The target is an HTH asnC-type domain-containing protein.

Target sequence: MDAVDLQIIRELQADGRLSNQDLADRVRLSPSPCLRRVRRLEEAGLIRGYTAMVDQVAYGLPITVFVRIRLERHTAEAVALFEGAVGHIEHIQDCYLMAGSSDYLLRVVIESLEAYEALVRTRIHAIPGISSIESSFAFGSVKQSRTYPAPASPARRRPV

Starting minibinder: GISVSLPDLAFLGPDEDEDELRREIRRAFRELKERAERRSLDLYEVLFDVLDILRPFAGRLKYISFRVSRRDDDRR

Folding the sequences together gives this model.
Amino acid sequence: MDAVDLQIIRELQADGRLSNQDLADRVRLSPSPCLRRVRRLEEAGLIRGYTAMVDQVAYGLPITVFVRIRLERHTAEAVALFEGAVGHIEHIQDCYLMAGSSDYLLRVVIESLEAYEALVRTRIHAIPGISSIESSFAFGSVKQSRTYPAPASPARRRPV
Amino acid sequence: GISVSLPDLAFLGPDEDEDELRREIRRAFRELKERAERRSLDLYEVLFDVLDILRPFAGRLKYISFRVSRRDDDRR
């Protein structure tokens, strides 16, 4: 990935609905070479797709709960059961493997406290082997960025 | 048994009864913690009891964190 590819990615992160003409103008390419670069980035998997960004509160899921889970056992079977179950629960938006006293950190979005209880009662309760649940309710958000900053400059090419 | 942490919490906006509400919630958690130490409840029963304590206060909270755990392995 070169500097022009990085510019393309940053422009599309800001506005994924840019026409190829507008994108080309912003990165100072003709439309054809711009389109080829975009296609390469998509085929390589650097651009994984395009989606709408939705306001969580306006959508009706205003509450975020960070949930720290500890399993009783760390066997391959227990891990597979937990991770498989989590994968099917839409209210769980993220699941991270954690170092330390918790095994997993979940980010859950929900409608209300009552909805969290229902989620636990109908979905989390069915997952065997949970020994500890730490629930941290966030009733507001200060920042939710979905766009990556530019990474640090790559190492310079060795001088000739 | 089941272990219940005391809550870590803050309230939305200035509230002249905030200290009283904090004490009320902490008292309810302490009472639940004592009941949960007596052997009788599973993890989820205690978790639901925590959520019941919080229900009347949900509109006043900025954040709350708490943990419900099986005691490590062995009941005493």
């Amino acid at each position: 990935m070169d500097a022009v590819d990085l510019q393309i990615i940053r422009e599309l992160q800001a506005d994924g609905r840019l026409s190829n003409q507008d994108l080309a103008d912003r990165v100072r390419l003709s439309p054809s070479p711009c389109l080829r670069r975009v296609r390469r980035l998509e085929e390589a998997g650097l651009i994984r797709g395009y989606t709408a960004m939705v306001d969580q509160v306006a959508y009706g899921l205003p509450i975020t709960v960070f949930v720290r889970i500890r399993l009783e056992r760390h066997t391959a079977e227990a891990v597979a059961l937990f991770e498989g179950a989590v994968g099917h629960i839409e209210h769980i938006q993220d699941c991270y493997l954690m170092a330390g006293s918790s095994d997993y950190l979940l980010r859950v979005v929900i409608e209300s406290l009552e909805a969290y209880e229902a989620l636990v009662r109908t979905r989390i309760h069915a997952i065997p082997g949970i020994s500890s649940i730490e629930s941290s309710f966030a009733f507001g958000s200060v920042k939710q960025s979905r766009t990556y900053p530019a990474p640090a400059s790559p190492a310079r090419r060795r001088p000739v | 048994g089941i272990s219940v942490s005391l809550p870590d919490l803050a309230f939305l906006g200035p509230d002249e009864d905030e200290d009283e509400l904090r004490r009320e919630i902490r008292r309810a958690f302490r009472e639940l913690k004592e009941r949960a130490e007596r052997r009788s409840l599973d993890l989820y029963e205690v978790l639901f009891d925590v959520l019941d304590i919080l229900r009347p206060f949900a509109g006043r909270l900025k954040y709350i964190s708490f943990r419900v755990s099986r005691r490590d392995d062995d009941r005493r």

Every structure and binding effect described here was computed, and none was measured.

With L47Y/L54V/S65Q in place, the binder was predicted to underperform the starting design, the running best at that point. On the binder's second helix, L47 had rested against target V120. Tyrosine reached further, hydrogen bonding to Y116 and S135, but binder L43 lost touch with target I133. V54, like the leucine, only grazed target L113, while Q65 kept a hydrogen bond to target S136 and gave up the one to E134. The larger ring may have crowded its neighbours, though no change was tested alone.

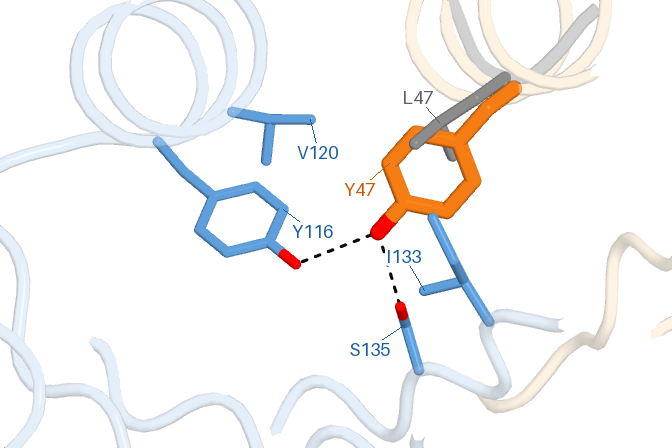
L47Y beside target Y116, V120, I133 and S135, with the old side chain gray, the new one orange and target residues blue. These views use one predicted model apiece and draw its polar contacts as dashes; the text counts only contacts that most of the models share.

The predicted effect of P7L/R26Y/L61M on binding was an improvement, and this variant became the running best. On the binder's first strand, L7 reached target E134, with which proline had made no steady contact. The loop residue M61 lay against target F139, as leucine had, and position 26 stayed clear of the target. The added contact may have helped, as may a flexible methionine fitting around the aromatic ring.

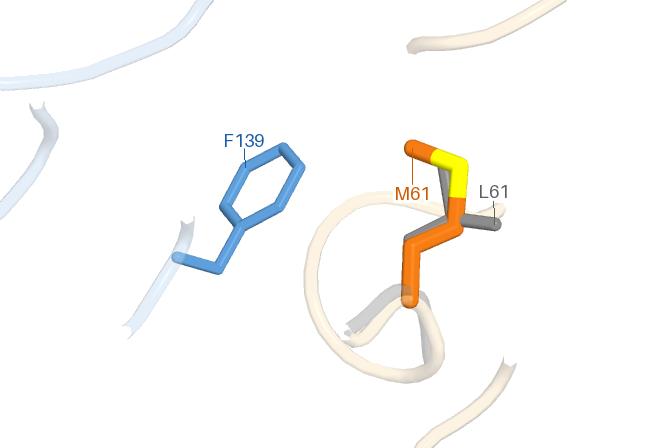
L61M next to target F139.

With F48N/L54V/R70Y engineered into the binder, the target was expected to find it a far looser partner. The complex could not be placed reliably, so the new contacts were unknown. Binder F48 had covered target E117, V120 and R121, a surface that a small, polar asparagine would probably cover poorly. Binder R70 had paired its backbone with target S131 and, in the starting design, formed a salt bridge with E72, which tyrosine cannot do.

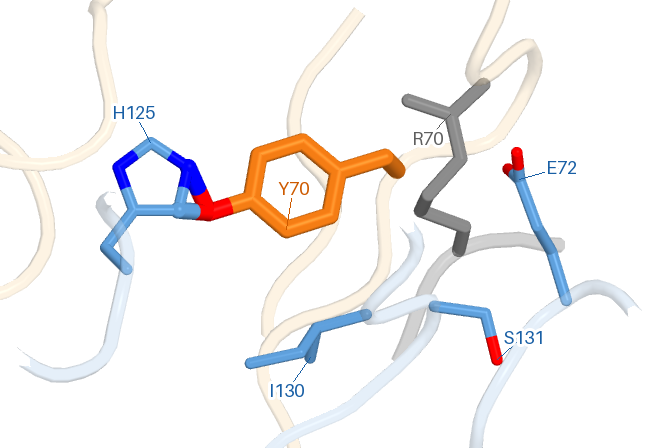
R70Y with target E72, H125, I130 and S131.

Taken as a whole, the F48M/F66Y/R67N variant was modelled to bind much less tightly than the running best. M48 kept the phenylalanine's partners. On the binder's second strand, Y66 added a hydrogen bond to target S135, while N67 traded a salt bridge with E134 for a hydrogen bond to S132. Binder Y44 also left target V120 and I133. The new polar contacts apparently could not repay the lost charge pair and hydrophobic packing.

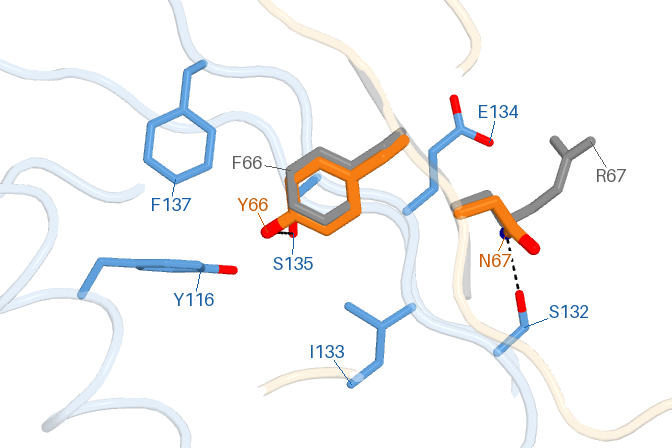
F66Y and R67N among target Y116, S132, I133, E134, S135 and F137.

The thing to know about A36V/R55K/Y63S was that it strengthened the predicted interaction, making it the new running best. On the second helix, K55 kept the arginine's salt bridge to target E117 and its contact with E114, and also leaned on L113. Lysine suits such a spot, with a charged tip for the acid and a hydrocarbon stem for the leucine. V36 made no steady target contact, and S63 only skimmed target F137 and F139, as tyrosine had. Any of the changes could have contributed.

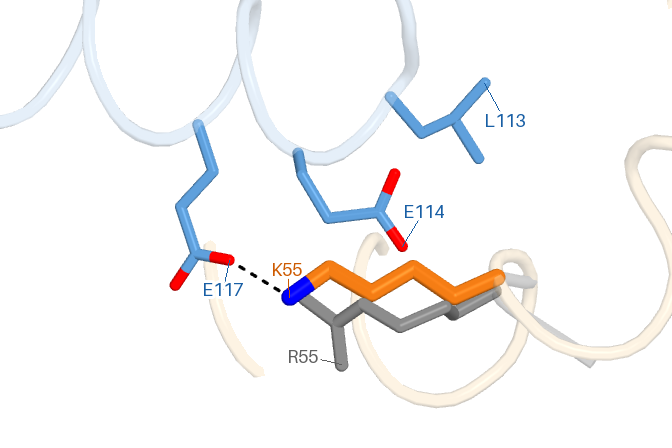
R55K with target L113, E114 and E117.

Carrying K62R/V68A/S69R, the binder appeared in the prediction to fall far short of the running best. R62 and A68 kept their backbone hydrogen bonds to target F139 and I133. Binder S69, however, had hydrogen bonded to target S132. Arginine lost that bond and brought a positive charge close to the target's R70, so repulsion was a plausible cause.

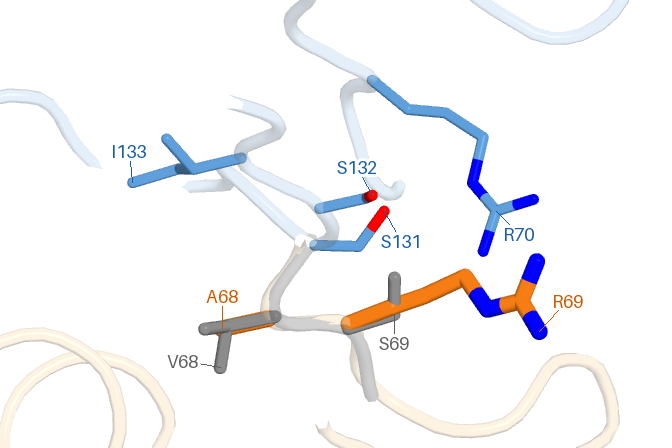
S69R and V68A near target R70, S131, S132 and I133.

Judged against the running best, the computed effect of I64V/V68A/R70P was a reduction in binding. V64 still met target F137, and A68 stayed paired with I133 while adding a hydrogen bond to S132. Proline has no backbone NH to donate, and at binder position 70 the backbone bond to target S131 disappeared. That may have frayed the end of the strand pairing, although the smaller side chain at 68 could also have mattered.

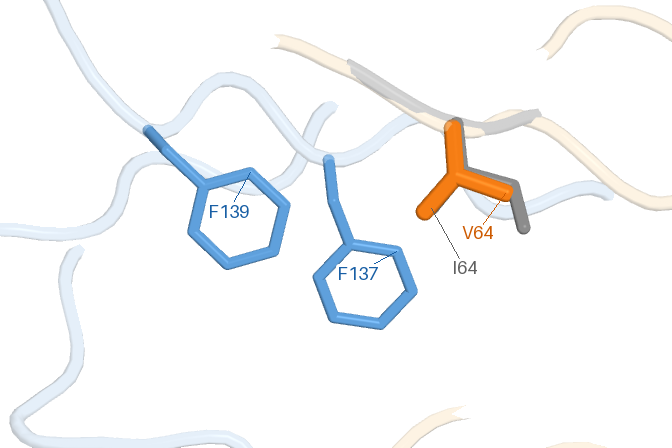
I64V beside target F137 and F139.

Given S63L/S65L/F66M, the target was predicted to find the binder a much looser partner. No trustworthy arrangement of the complex emerged. All the changes lay on the binder's second strand, where S63 had been marginal, S65 had hydrogen bonded to target S136, and F66 had sat against S135 and F137. Removing both the hydroxyl at 65 and the ring at 66 may have undermined the middle of the pairing.

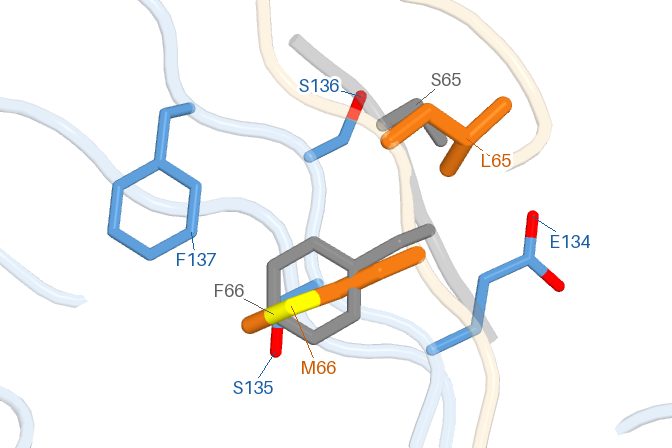
F66M and S65L along target E134, S135, S136 and F137.

Going by the prediction, the S63A/S65Y/D73P variant bound far less tightly than the running best. A63 remained peripheral. Y65 lay across target E134 and S136 without serine's hydrogen bond, and in the binder's tail P73 lost the aspartate's contacts with target R70 and S131. Binder L7, L51 and M61 also slipped off target E134, F137 and F139, respectively. Since glutamine, leucine and tyrosine at 65 all came in poorer variants, that position probably favored a small side chain.

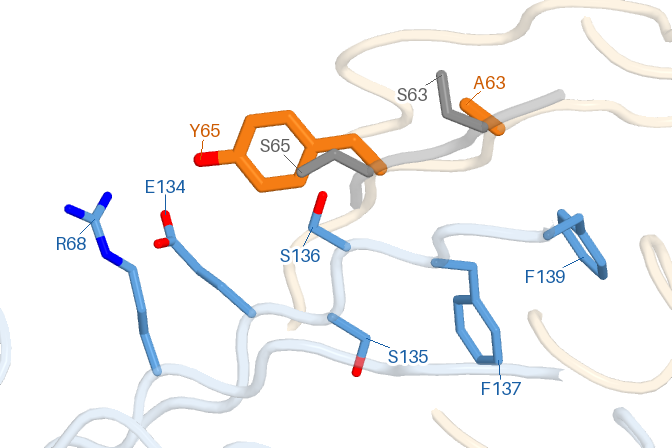
S65Y and S63A with target R68, E134, S135, S136, F137 and F139.

What D42E/L43D/A58F did in the model was greatly weaken the interaction. E42 lost a faint contact with target H125. At the start of the second helix, L43 had touched target S131 and I133, whereas aspartate hydrogen bonded to H125 instead. F58 extended alanine's contact with target L113 to F137 and F139, but binder Y44 and F48 both came off V120. A charge on the hydrophobic face, or extra bulk at its other end, may have unseated the helix.

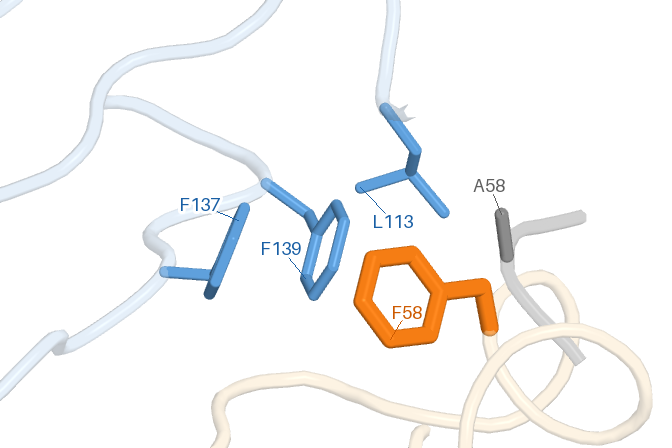
A58F among target L113, F137 and F139.

With K55V/S63T/D73Q, the binder was expected to underperform the running best. V55 still touched target L113 and E114, but a neutral side chain could not keep the salt bridge to E117. T63 stayed marginal, and Q73 let go of target R70 and S131. Binder Y44, F48 and L51 each lost a partner too, which suggested that the salt bridge had helped hold the helix in position.

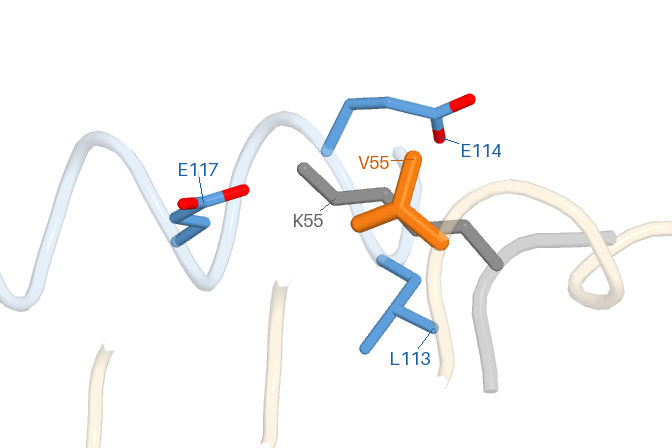
K55V with target L113, E114 and E117.

The modelled effect of Y44T/M61F/I64Y was a large reduction in binding. Binder Y44 had spanned target V120, H125 and I133, while threonine merely brushed H125. F61 left target F139, and Y64 reached L113 but lost the backbone hydrogen bond to F137. The binder settled differently, probably because it had too little bulk at 44 and too much at 64. A new salt bridge between binder D52 and target R121 did not rescue it.

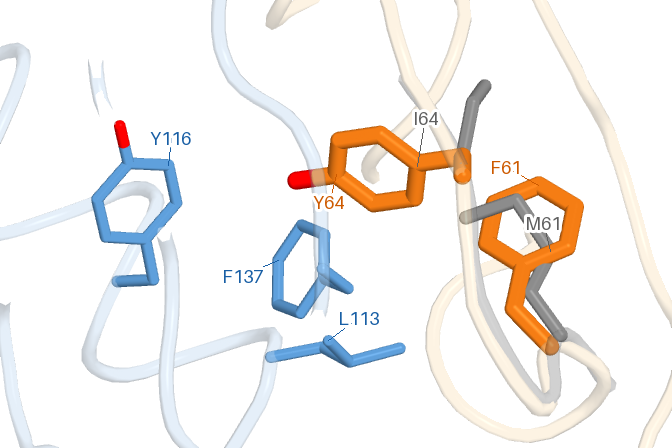
I64Y and M61F near target L113, Y116 and F137, with the old binder laid onto the new pose.

Once L43W/Y44L/M61Y was built in, the target was expected to find the binder a far looser partner. W43 exchanged target S131 for I130 while keeping I133, and L44 retained only H125. Y61 touched target L113 as well as F139, but binder A58 lost L113 and L51 lost F137. Leucine seemed too short to replace the tyrosine, and the new rings may have displaced existing packing.

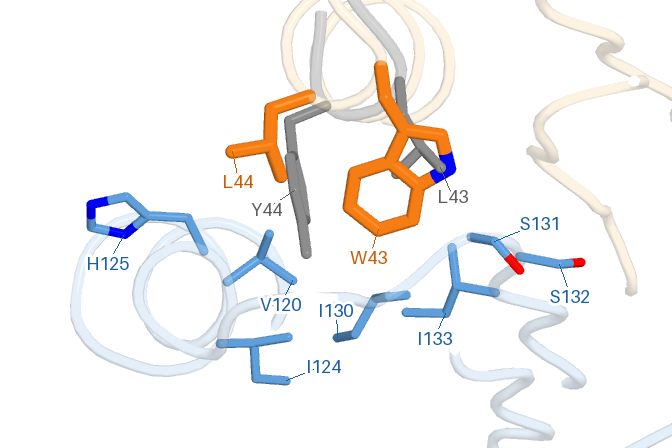
Y44L and L43W with target V120, I124, H125, I130, S131, S132 and I133.

The F48Y/I64V/D73P variant was predicted to bind about as tightly as the running best, which stayed in place. Y48 preserved the ring's contacts with target E117, V120 and R121 and added a hydrogen bond to H125. V64 kept both backbone and side-chain contact with target F137, and P73 again made no steady contact. Unless gains and losses cancelled, I64V and D73P were tolerated, pointing to their companion changes as the trouble in earlier variants.

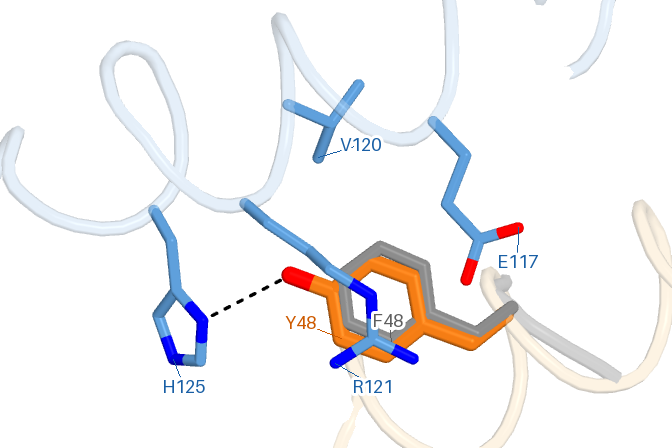
F48Y with target E117, V120, R121 and H125.

The thing about L43F/M61F/D73E was that it weakened the computed interaction. F43 spread over target I130 through I133, F61 stayed on F139, and E73 lost the aspartate's contacts. Meanwhile binder Y44 lost target I133, L51 lost F137, and K62 lost its backbone bond to F139. Larger rings again seemed to gain local contact at their neighbours' expense.

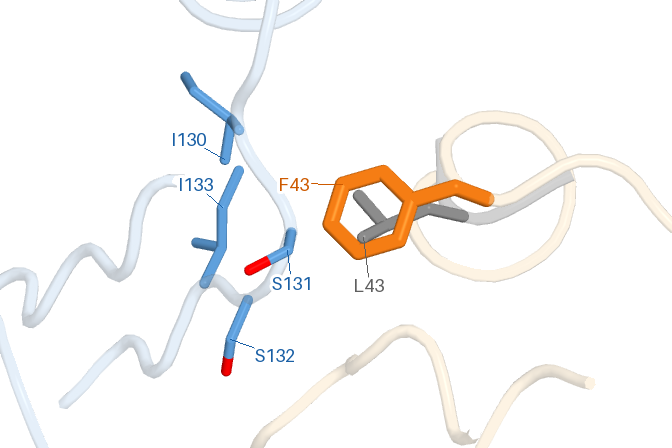
L43F against target I130, S131, S132 and I133.

With Y44L/D73P/R75L in place, the binder came out below the running best in predicted binding. L44 once more touched target H125 but missed V120 and I133. Position 75 had no steady target contact before or after, and P73, again detached from the target, had already appeared in a neutral variant. That left the missing tyrosine as the likeliest cause.

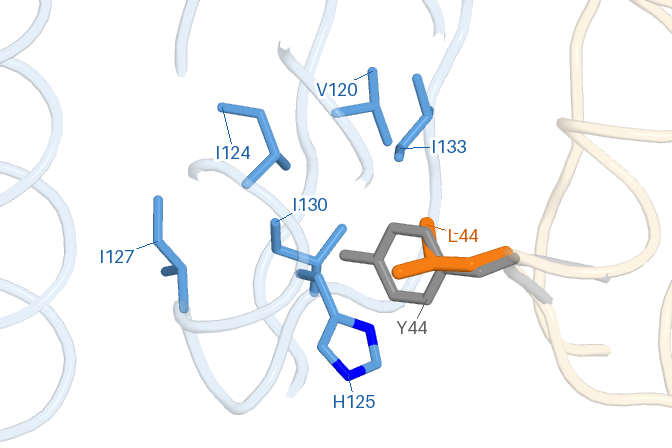
Y44L with target V120, I124, H125, I127, I130 and I133.

For K55Y/A58F/I64W, the predicted effect on binding was a large reduction. Y55 kept target L113 but lost E114 and the salt bridge to E117. F58 and W64 both pressed against target L113 and F139, with F58 also reaching I63 and W64 still paired with F137. Binder M61 and K62 lost their hold on target F139, and L51 left F137. The added rings probably overfilled this corner.

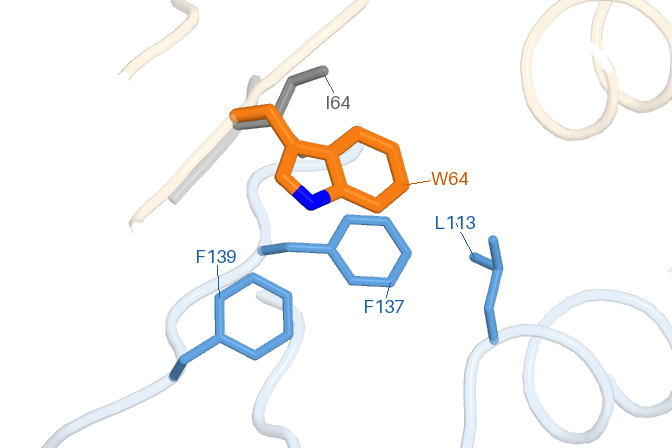
I64W among target L113, F137 and F139.

The best design overall carried P7L/R26Y/L61M and A36V/R55K/Y63S. It was predicted to bind better than the starting design, with a confidently modelled interface.

Final sequence: GISVSLLDLAFLGPDEDEDELRREIYRAFRELKERVERRSLDLYEVLFDVLDILKPFAGRMKSISFRVSRRDDDRR

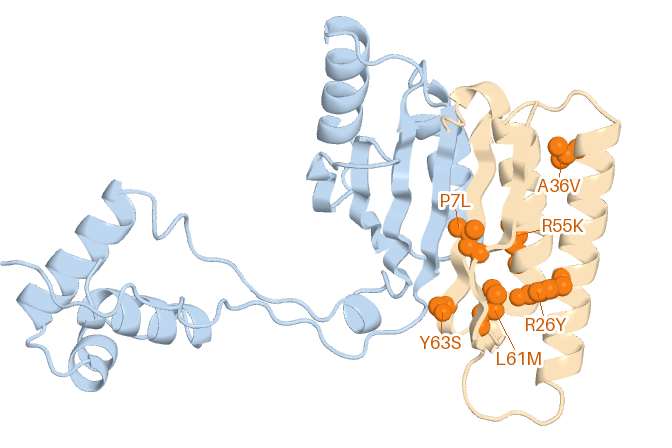
The whole final complex, with the target pale blue, the binder pale orange and side chains that differ from the start as orange spheres.

The predictions favored a binder that paired a strand with target S131 through F139, using backbone hydrogen bonds from binder positions 62, 64, 66, 68 and 70. Along that strand, they preferred a modest branched side chain at 64, phenylalanine at 66, serines at 65 and 69, and arginine at 67 opposite target E134, which L7 also touched.

Beside the strand, they favored a hydrophobic helix face over target L113, Y116, V120, I133 and F137: leucines at 43, 47 and 51, tyrosine at 44, an aromatic ring at 48 and a small residue at 58. A positive side chain at 55 complemented target E117, and a flexible aliphatic one at 61 suited F139.

Because changes came in groups, these preferences remain inferences. The predictions argued against shrinking 44, proline at 70, negative charge at 43, positive charge at 69 near the target's R70, and bulky rings at 43, 47, 58, 61, 64 or 65, where new contacts repeatedly coincided with the loss of established ones.